The target is a thioesterase domain-containing protein from Pseudomonadota.

Target sequence: MDDDLDARIRSGQALSESMGNFRVTGWDAQRKVASATFTVRREYCHTNGTIAQGGFITAWLDAAMAHAVIHDTGHTQTVFSLEIKVSFYEKVGPGEGTVEGRVIRRGKRIAFMEAALYNANGQLAAEATSTGILAPL

Starting nanobody, numbered sequentially along the chain: QVQLVESGGGLVQAGGSLRLSCAASGFDLSKDDMAWFRRAPGKEREFVAAIRRAFREIFYTDSVKGRFTISRDHAKNTVSLQMNSLRPEDTAVYYCATKHAYKRAHYWGQGTRVTVSA

In silico complex, binder last:
Amino acid sequence: MDDDLDARIRSGQALSESMGNFRVTGWDAQRKVASATFTVRREYCHTNGTIAQGGFITAWLDAAMAHAVIHDTGHTQTVFSLEIKVSFYEKVGPGEGTVEGRVIRRGKRIAFMEAALYNANGQLAAEATSTGILAPL
Amino acid sequence: QVQLVESGGGLVQAGGSLRLSCAASGFDLSKDDMAWFRRAPGKEREFVAAIRRAFREIFYTDSVKGRFTISRDHAKNTVSLQMNSLRPEDTAVYYCATKHAYKRAHYWGQGTRVTVSA
């Protein structure tokens, strides 16, 4: 029984580590915002290791939105994305990044979410919106 | 250099309206949090309203909720404060401010005076 729980915790930790040590740093229940940090590693980057690939940026935005839903539901539900739309504004280079995910609206079955990602210089570098289906944890 | 210039202050009767404007040069206002503060005679500067870059979140101090509206104009690179139903206690010098995320510095304008007569 404890072994199954440990395996699930290790799997979640492994994913977070592979995403630049993605770590939730806060939850604001009034704003419905989850905050997180991550490290942009050079292997995530093209152009001689200087510009993060858009798929990694999307993954950080998506993770922040999912964590916002998990927190908003009191850790009883997660979300499976139906679509994610990302707008890219500034390049994201190696270094410490931050991201916020927000629950815009949540019904019984559907969540509407948004996220904002900041590069190591503190610039707003990308935003996303997403619709997802709620599912039990 | 980053420069913020407030305008639109003046003398107005209680119950009246004013629209303050904050123009920026030297950076793009859409990339930073913007705020209005005020200093009444003999008091400390206090927060009035803010508009965040992320999620376009807007915050007001309780005493101005429902009467004041903060907004951005990206084309003019300005932030405005529409002040309705003005009261004598709204009398103050109003300042716009930004936090330049890269430099971690707060930039302030020189202020614009608002006087609300009874």
């Amino acid at each position: 029984m404890d072994d199954d729980l440990d395996a699930r915790i290790r799997s979640g930790q492994a994913l977070s580590e592979s995403m630049g040590n993605f770590r939730v740093t806060g939850w604001d229940a009034q704003r419905k915002v989850a905050s997180a940090t991550f490290t942009v590693r050079r292997e995530y980057c093209h152009t001689n290791g200087t510009i993060a690939q858009g798929g990694f940026i999307t993954a950080w935005l998506d993770a922040a939105m999912a964590h916002a839903v998990i927190h908003d539901t009191g850790h009883t539900q997660t979300v499976f994305s139906l679509e994610i739309k990302v707008s890219f504004y500034e390049k994201v280079g190696p270094g410490e990044g931050t991201v916020e995910g927000r629950v815009i609206r949540r019904g019984k079955r559907i969540a509407f979410m948004e996220a904002a990602l900041y590069n190591a210089n503190g610039q707003l570098a990308a935003e996303a919106t997403s619709t997802g289906i709620l599912a039990p944890l | 250099q980053v420069q913020l210039v407030e305008s639109g202050g003046g003398l107005v009767q209680a119950g009246g309206s004013l629209r303050l404007s904050c123009a920026a040069s030297g950076f793009d206002l859409s990339k930073d949090d913007m705020a209005w503060f005020r200093r009444a005679p003999g008091k400390e500067r206090e927060f009035v309203a803010a508009i965040r870059r992320a999620f376009r979140e807007i915050f007001y101090t309780d005493s101005v909720k429902g009467r004041f509206t903060i907004s951005r104009d990206h084309a003019k690179n300005t932030v405005s404060l529409q002040m309705n139903s003005l009261r004598p206690e709204d009398t103050a010098v109003y300042y716009c401010a930004t936090k330049h995320a890269y430099k971690r510095a707060h930039y302030w304008g020189q202020g614009t005076r608002v006087t609300v007569s009874a």

All structures and binding outcomes described here were computed, and none was measured in an experiment.

## Round 1: Position 54

The swap A54K, in the binder's CDR2, was predicted to be deleterious. Neither the starting design nor the variant could be placed reliably on the target, so no contact explained the result. The starting design remained the parent sequence, the best so far and the basis for the next swap.

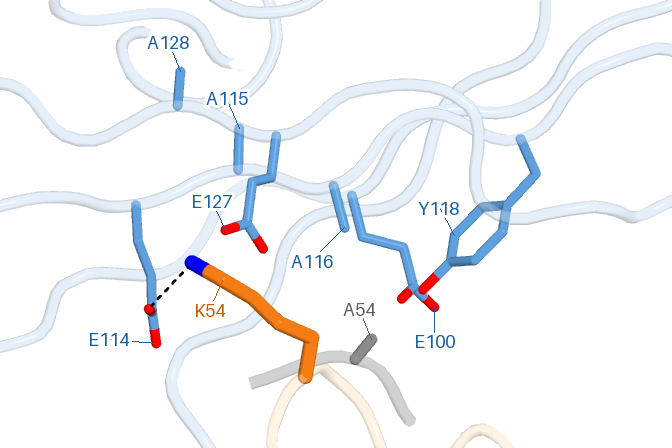
A54K is shown near target Glu100, Glu114, Tyr118 and Glu127, with the old side chain gray, the new one orange and target residues blue. Here and below, any dashes link polar atoms that lie close in one sampled model; the description keeps to bonds found in a majority of the models.

## Round 2: Positions 53 and 55

Two CDR2 swaps, R53I and F55A, were together predicted to be deleterious. They removed a positive charge and an aromatic ring, but with the binding mode still uncertain, neither could be singled out. Both were dropped.

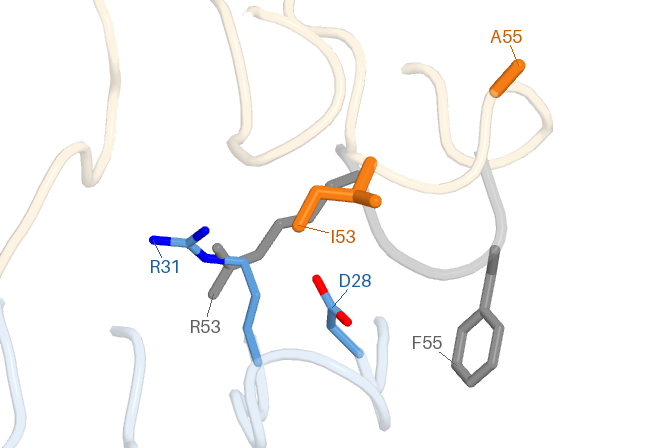
R53I and F55A are shown with target Asp28 and Arg31, the old binder overlaid on the new pose.

## Round 3: Positions 100 and 103

In CDR3, H100I with K103F was predicted to be beneficial. With two polar side chains made hydrophobic, the binder adopted a credible pose. Yet Ile100 only grazed target Gly122, and Phe103 had no consistent partner, so direct contacts explained little of the gain. The pair entered the parent sequence.

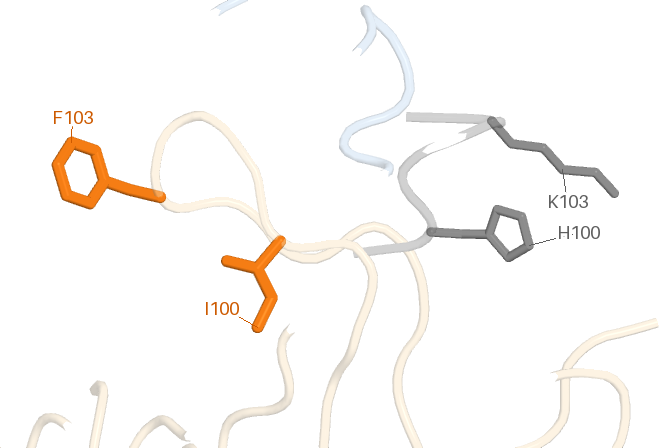
H100I and K103F are shown with the old binder overlaid on the new pose and no target residue near enough to draw.

## Round 4: Position 59

The CDR2 swap F59Y was predicted to be deleterious. Phe59 had rested against target Arg31, whereas the variant had no reliable pose. Tyrosine adds only a hydroxyl, which may have been hard to accommodate there. Phe59 stayed.

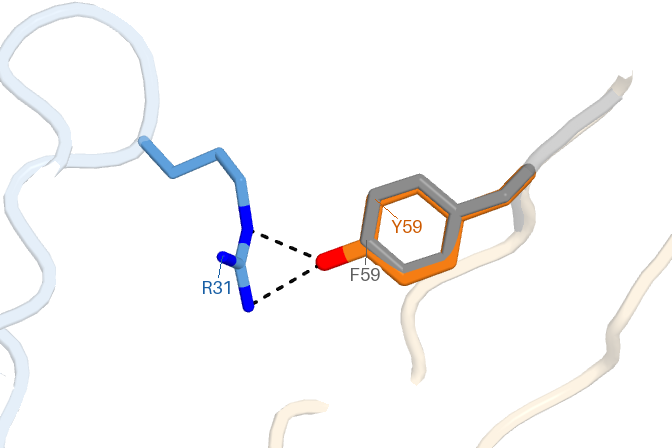
F59Y is shown beside target Arg31.

## Round 5: Position 32

D32Y, in CDR1, was predicted to be beneficial and was carried forward. Asp32 had only brushed target Gly122 and Leu124, while Tyr32 packed against Gly122 and Gln123 of that loop. Glycine leaves the backbone exposed, which probably suited a flat ring.

Next door, binder Lys31 gained packing and a salt bridge with target Glu90, plus a backbone-to-backbone hydrogen bond with target Leu124. These gains apparently outweighed two lost salt bridges, from binder Arg53 and Arg56 to target Glu127 and Glu114, respectively. Binder Arg56 also lost a potentially repulsive approach to target Arg102.

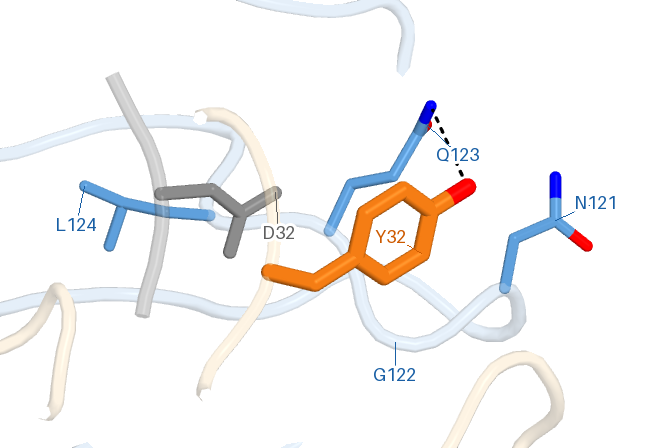
D32Y is shown against the target loop from Asn121 to Leu124.

## Round 6: Position 99

The CDR3 swap K99I was predicted to be beneficial, and it joined the parent sequence. Both side chains made only glancing contact, lysine with target Asn121 and Gly122, and isoleucine with target Tyr118 and Gly122.

The pose shifted, however. Binder Ile100 settled on target Tyr118, binder Ala54 moved from that tyrosine to target Leu124, and binder Arg53 reached target Tyr89, while binder Phe55 left target Val33. The uncharged, branched residue may therefore have acted indirectly, by changing how the loops sat.

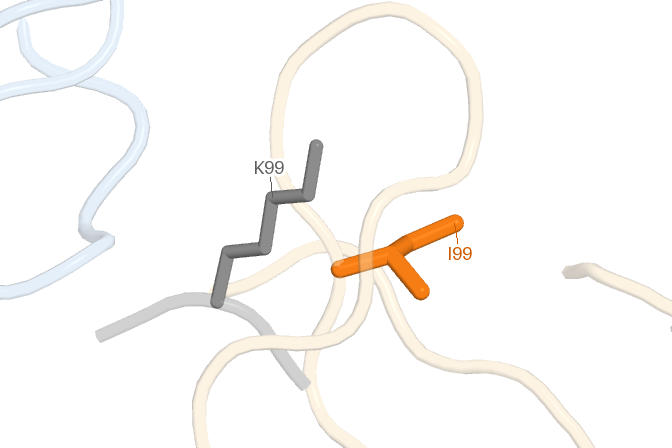
K99I is shown with the old binder superposed on the new pose, without any target residue in drawing range.

## Round 7: Position 31

K31R, in CDR1, was predicted to be deleterious. Arginine kept the lysine's salt bridge with target Glu90 and its backbone bond with target Leu124, and even added packing on target Tyr89. Elsewhere, though, the rearrangement of round 6 was reversed, including the contact of binder Ile100 with target Tyr118. The bulkier cation may have fitted locally at the expense of the overall pose. Lys31 was retained.

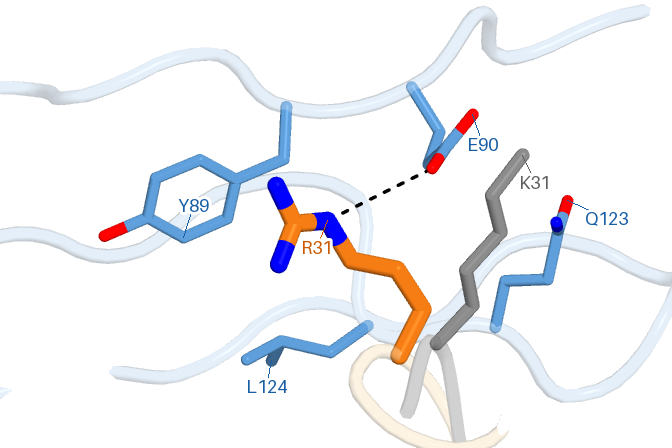
K31R is shown with target Tyr89, Glu90, Gln123 and Leu124.

## Round 8: Positions 100 and 103

Made together in CDR3, I100K and F103D were predicted to be deleterious. Ile100 had packed against target Tyr118 and Gly122, but lysine merely skimmed target Glu96, Asn119, Ala120 and Gly122. Phe103 had by now come to lie on target Arg31, and aspartate formed no lasting contact despite its complementary charge. Both sites seemed to prefer nonpolar packing, although their effects were not separated. The parent sequence stood.

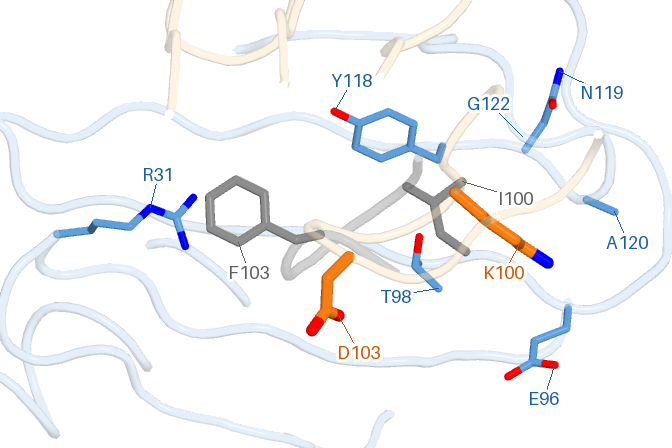
I100K and F103D are shown with target residues including Arg31, Glu96, Tyr118 and Gly122.

## Round 9: Positions 99 and 102

The CDR3 pair I99L and Y102R was predicted to be deleterious and was set aside. Leu99, like isoleucine, had only marginal contact with the target. Tyr102 had packed against target Asp28 and Ser35 and made a backbone hydrogen bond to target Glu100, and arginine kept none of this. Binder His106 also came off target Asn121 and Gly122. Either swap could have unsettled CDR3.

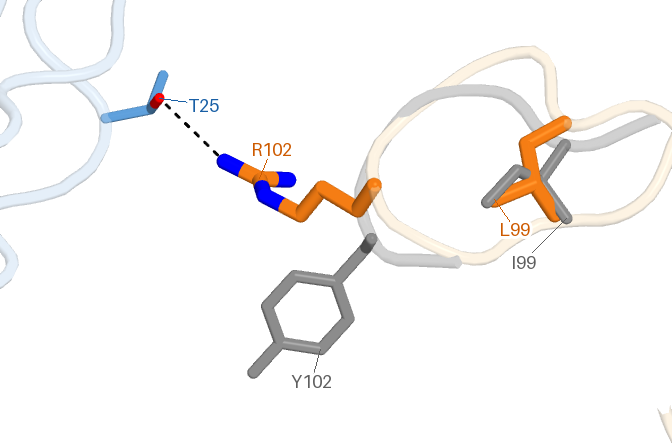
I99L and Y102R are shown with target Thr25, the old binder overlaid on the new pose.

## Round 10: Positions 102 and 103

Combining Y102G and F103L in CDR3 was predicted to be beneficial. Gly102 gave up the tyrosine's packing but preserved the backbone bond to target Glu100, and Leu103 took over the phenylalanine's contact with target Arg31.

Binder Ala101 meanwhile gained a backbone hydrogen bond to target Thr98 and packing on Thr98 and Val99 of that strand. Less bulk, or glycine's backbone freedom, plausibly let the loop lie closer to the strand. The credit belonged to the pair, and both entered the parent sequence.

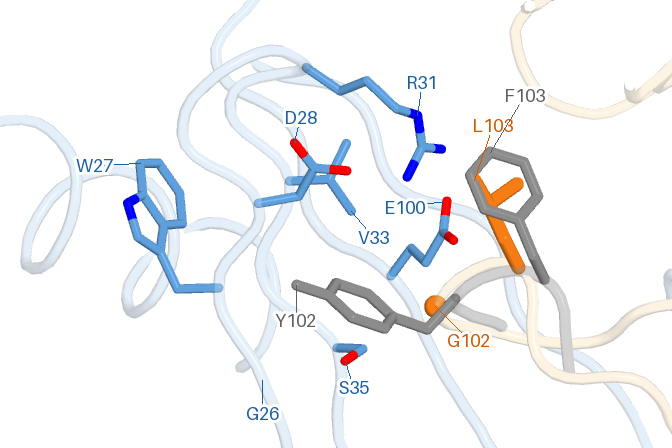
Y102G and F103L are shown with target residues including Asp28, Arg31, Ser35 and Glu100.

## Round 11: Position 33

In CDR1, D33S was predicted to be deleterious. Serine, like aspartate, hydrogen-bonded to target Tyr118 and packed against it, but binder Ala101 lost its contact with that ring. The carboxylate, a stronger acceptor than a hydroxyl, may have held this cluster together better. Asp33 stayed.

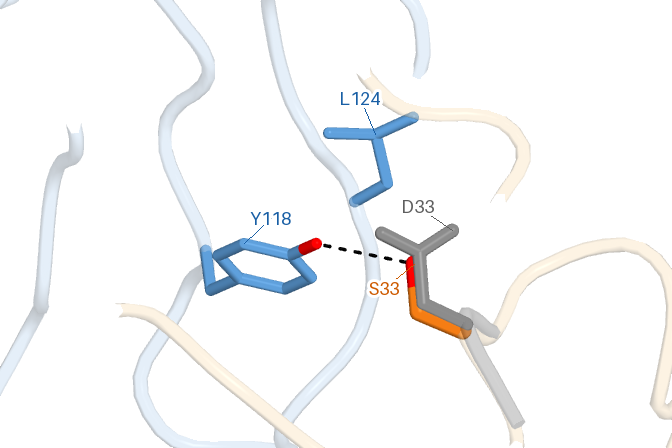
D33S is shown with target Tyr118 and Leu124.

## Round 12: Position 53

The CDR2 swap R53K was predicted to be neutral. Lysine retained the arginine's packing on target Leu124 and added target Tyr89, to no clear advantage. Both residues have a long aliphatic stem and a positive tip, which probably made them interchangeable here. The parent sequence kept Arg53.

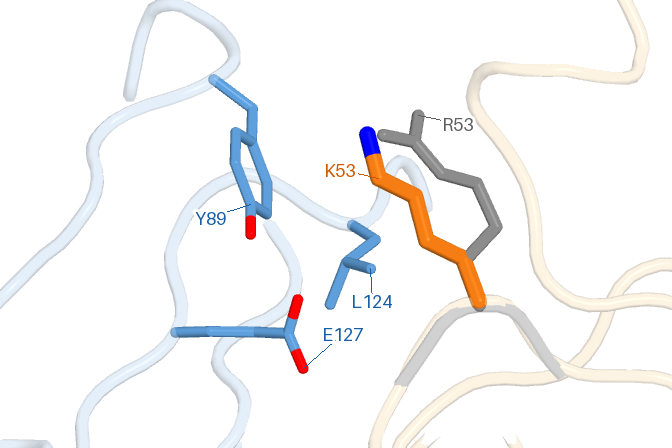
R53K is shown with target Tyr89, Leu124 and Glu127.

## Round 13: Position 106

H106G, late in CDR3, was predicted to be strongly deleterious. His106 had lain against target Asn121 and Gly122, and glycine offered nothing in its place. Binder Ile100 also left target Tyr118, binder Ala54 moved from target Leu124 to Tyr118, and binder Phe55 lost its backbone bond to target Glu127. This single swap suggested that the histidine ring braced the wider pose, and His106 was kept.

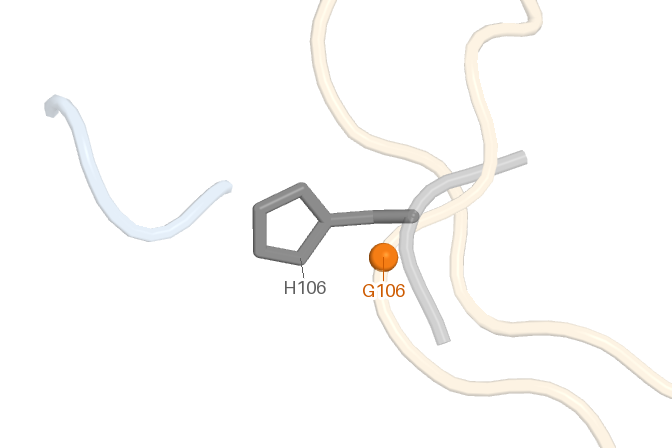
H106G is shown with the old binder overlaid on the new pose and no target residue close enough to appear.

## Round 14: Positions 32 and 100

Y32T in CDR1 and I100W in CDR3 were jointly predicted to be highly deleterious. Threonine lost the tyrosine's hold on target Gly122 and Gln123. Trp100 lay along target Asn121 to Gln123 but lacked the isoleucine's contact with target Tyr118, perhaps being too large for that spot. Binder Lys31 also lost its packing on target Glu90, and binder Phe55 its bond to target Glu127. A regained salt bridge from binder Arg53 to target Glu127 did not compensate, and neither swap was kept.

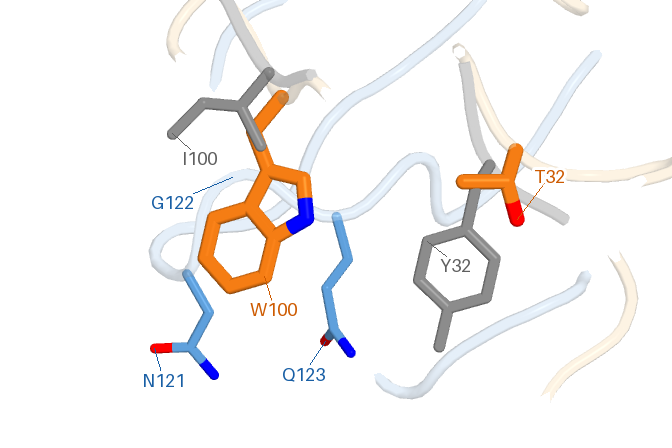
Y32T and I100W are shown with target Asn121, Gly122 and Gln123, the old binder superposed on the new pose.

## Round 15: Positions 55 and 102

Pairing F55Y in CDR2 with G102R in CDR3 was predicted to be strongly deleterious, and the variant could not be placed with confidence. Phe55 had nestled among target Glu100, Arg102, Glu114, Ala115 and Ala116, where a hydroxyl may not have fitted. Binder Gly102 had bonded through its backbone to target Glu100, a bond also missing when arginine occupied that position in round 9. Neither swap was tested alone, and both were discarded.

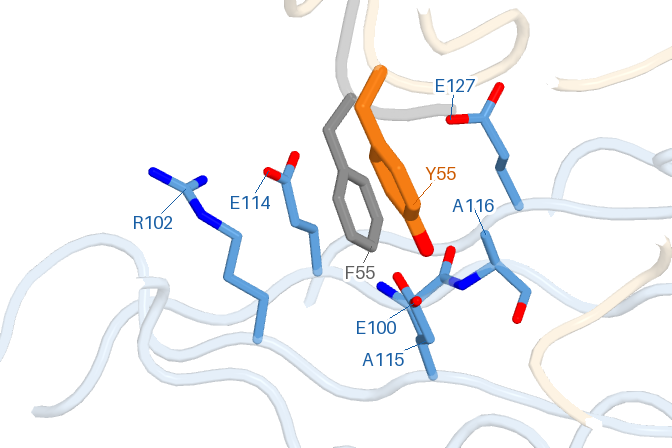
F55Y is shown with target residues including Glu100, Arg102, Glu114 and Ala116, the variant overlaid on the earlier design's pose.

## Round 16: Positions 99 and 101

The CDR3 swaps I99V and A101N were predicted to be severely deleterious in combination. Valine lost the isoleucine's faint contacts. Ala101 had fitted against target Thr98, Val99, Glu100 and Tyr118, whereas asparagine only grazed Thr98 and lost the backbone bond to it. Binder Ile100 also slipped off target Tyr118. Crowding by the larger, polar asparagine was a plausible cause, though valine may have contributed. The parent sequence was unchanged.

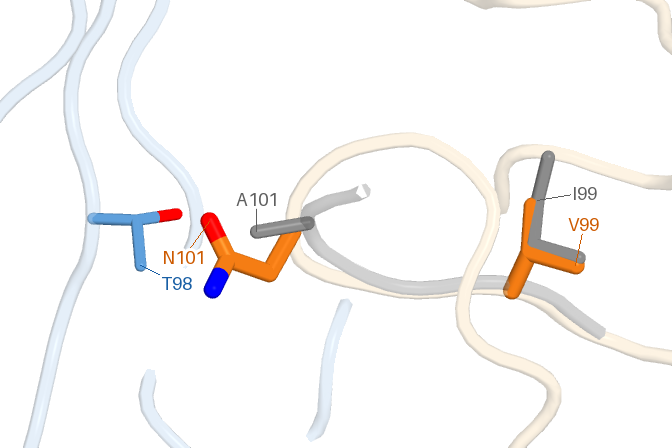
I99V and A101N are shown with target Thr98, the old binder overlaid on the new pose.

## What the predictions favored

The best design was that of round 10, which had a confidently modelled interface and was predicted to be far better than the start. It differed from the start by D32Y, K99I, H100I, Y102G and K103L.

Final sequence: QVQLVESGGGLVQAGGSLRLSCAASGFDLSKYDMAWFRRAPGKEREFVAAIRRAFREIFYTDSVKGRFTISRDHAKNTVSLQMNSLRPEDTAVYYCATIIAGLRAHYWGQGTRVTVSA

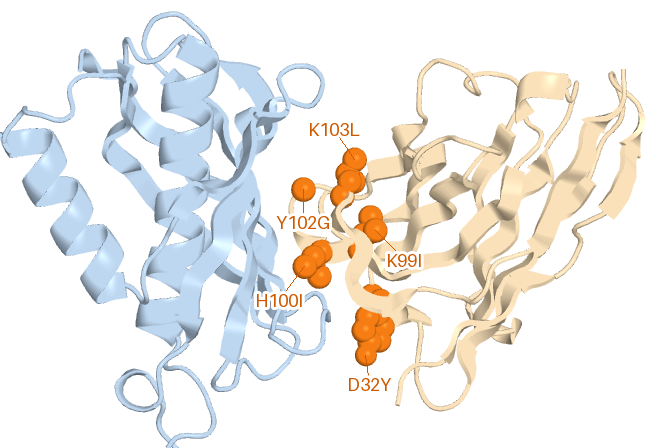
The whole final complex is shown with the target pale blue, the binder pale orange and side chains that differ from the start as orange spheres.

The predictions favored a binder that surrounded target Tyr118 and the following loop through Leu124. On the binder, that meant rings at Tyr32 and His106 against the loop, with a medium-sized hydrophobe at Ile100 and a carboxylate at Asp33 against the target's tyrosine. Binder Lys31 paired with target Glu90, while binder position 53 accepted either arginine or lysine.

Along the target's strands, the preferred binder had a plain aromatic ring at Phe55 and small residues at Ala101 and Gly102, all three making backbone hydrogen bonds. Binder Ile99 appeared to help indirectly. Target Arg31 was met by nonpolar binder Phe59 and Leu103 and a salt bridge from binder Glu57. Binder Arg52 linked target Glu100 and Tyr118, though neither it nor Glu57 was varied.

The predictions argued against removing the binder's ring at 106 and against lysine at 54, tyrosine at 59, arginine at 31 or serine at 33. With less certainty, because the swaps came in pairs, they also disfavored replacing Phe55, enlarging Ala101, putting tryptophan at 100, or placing charges at 100, 102 and 103.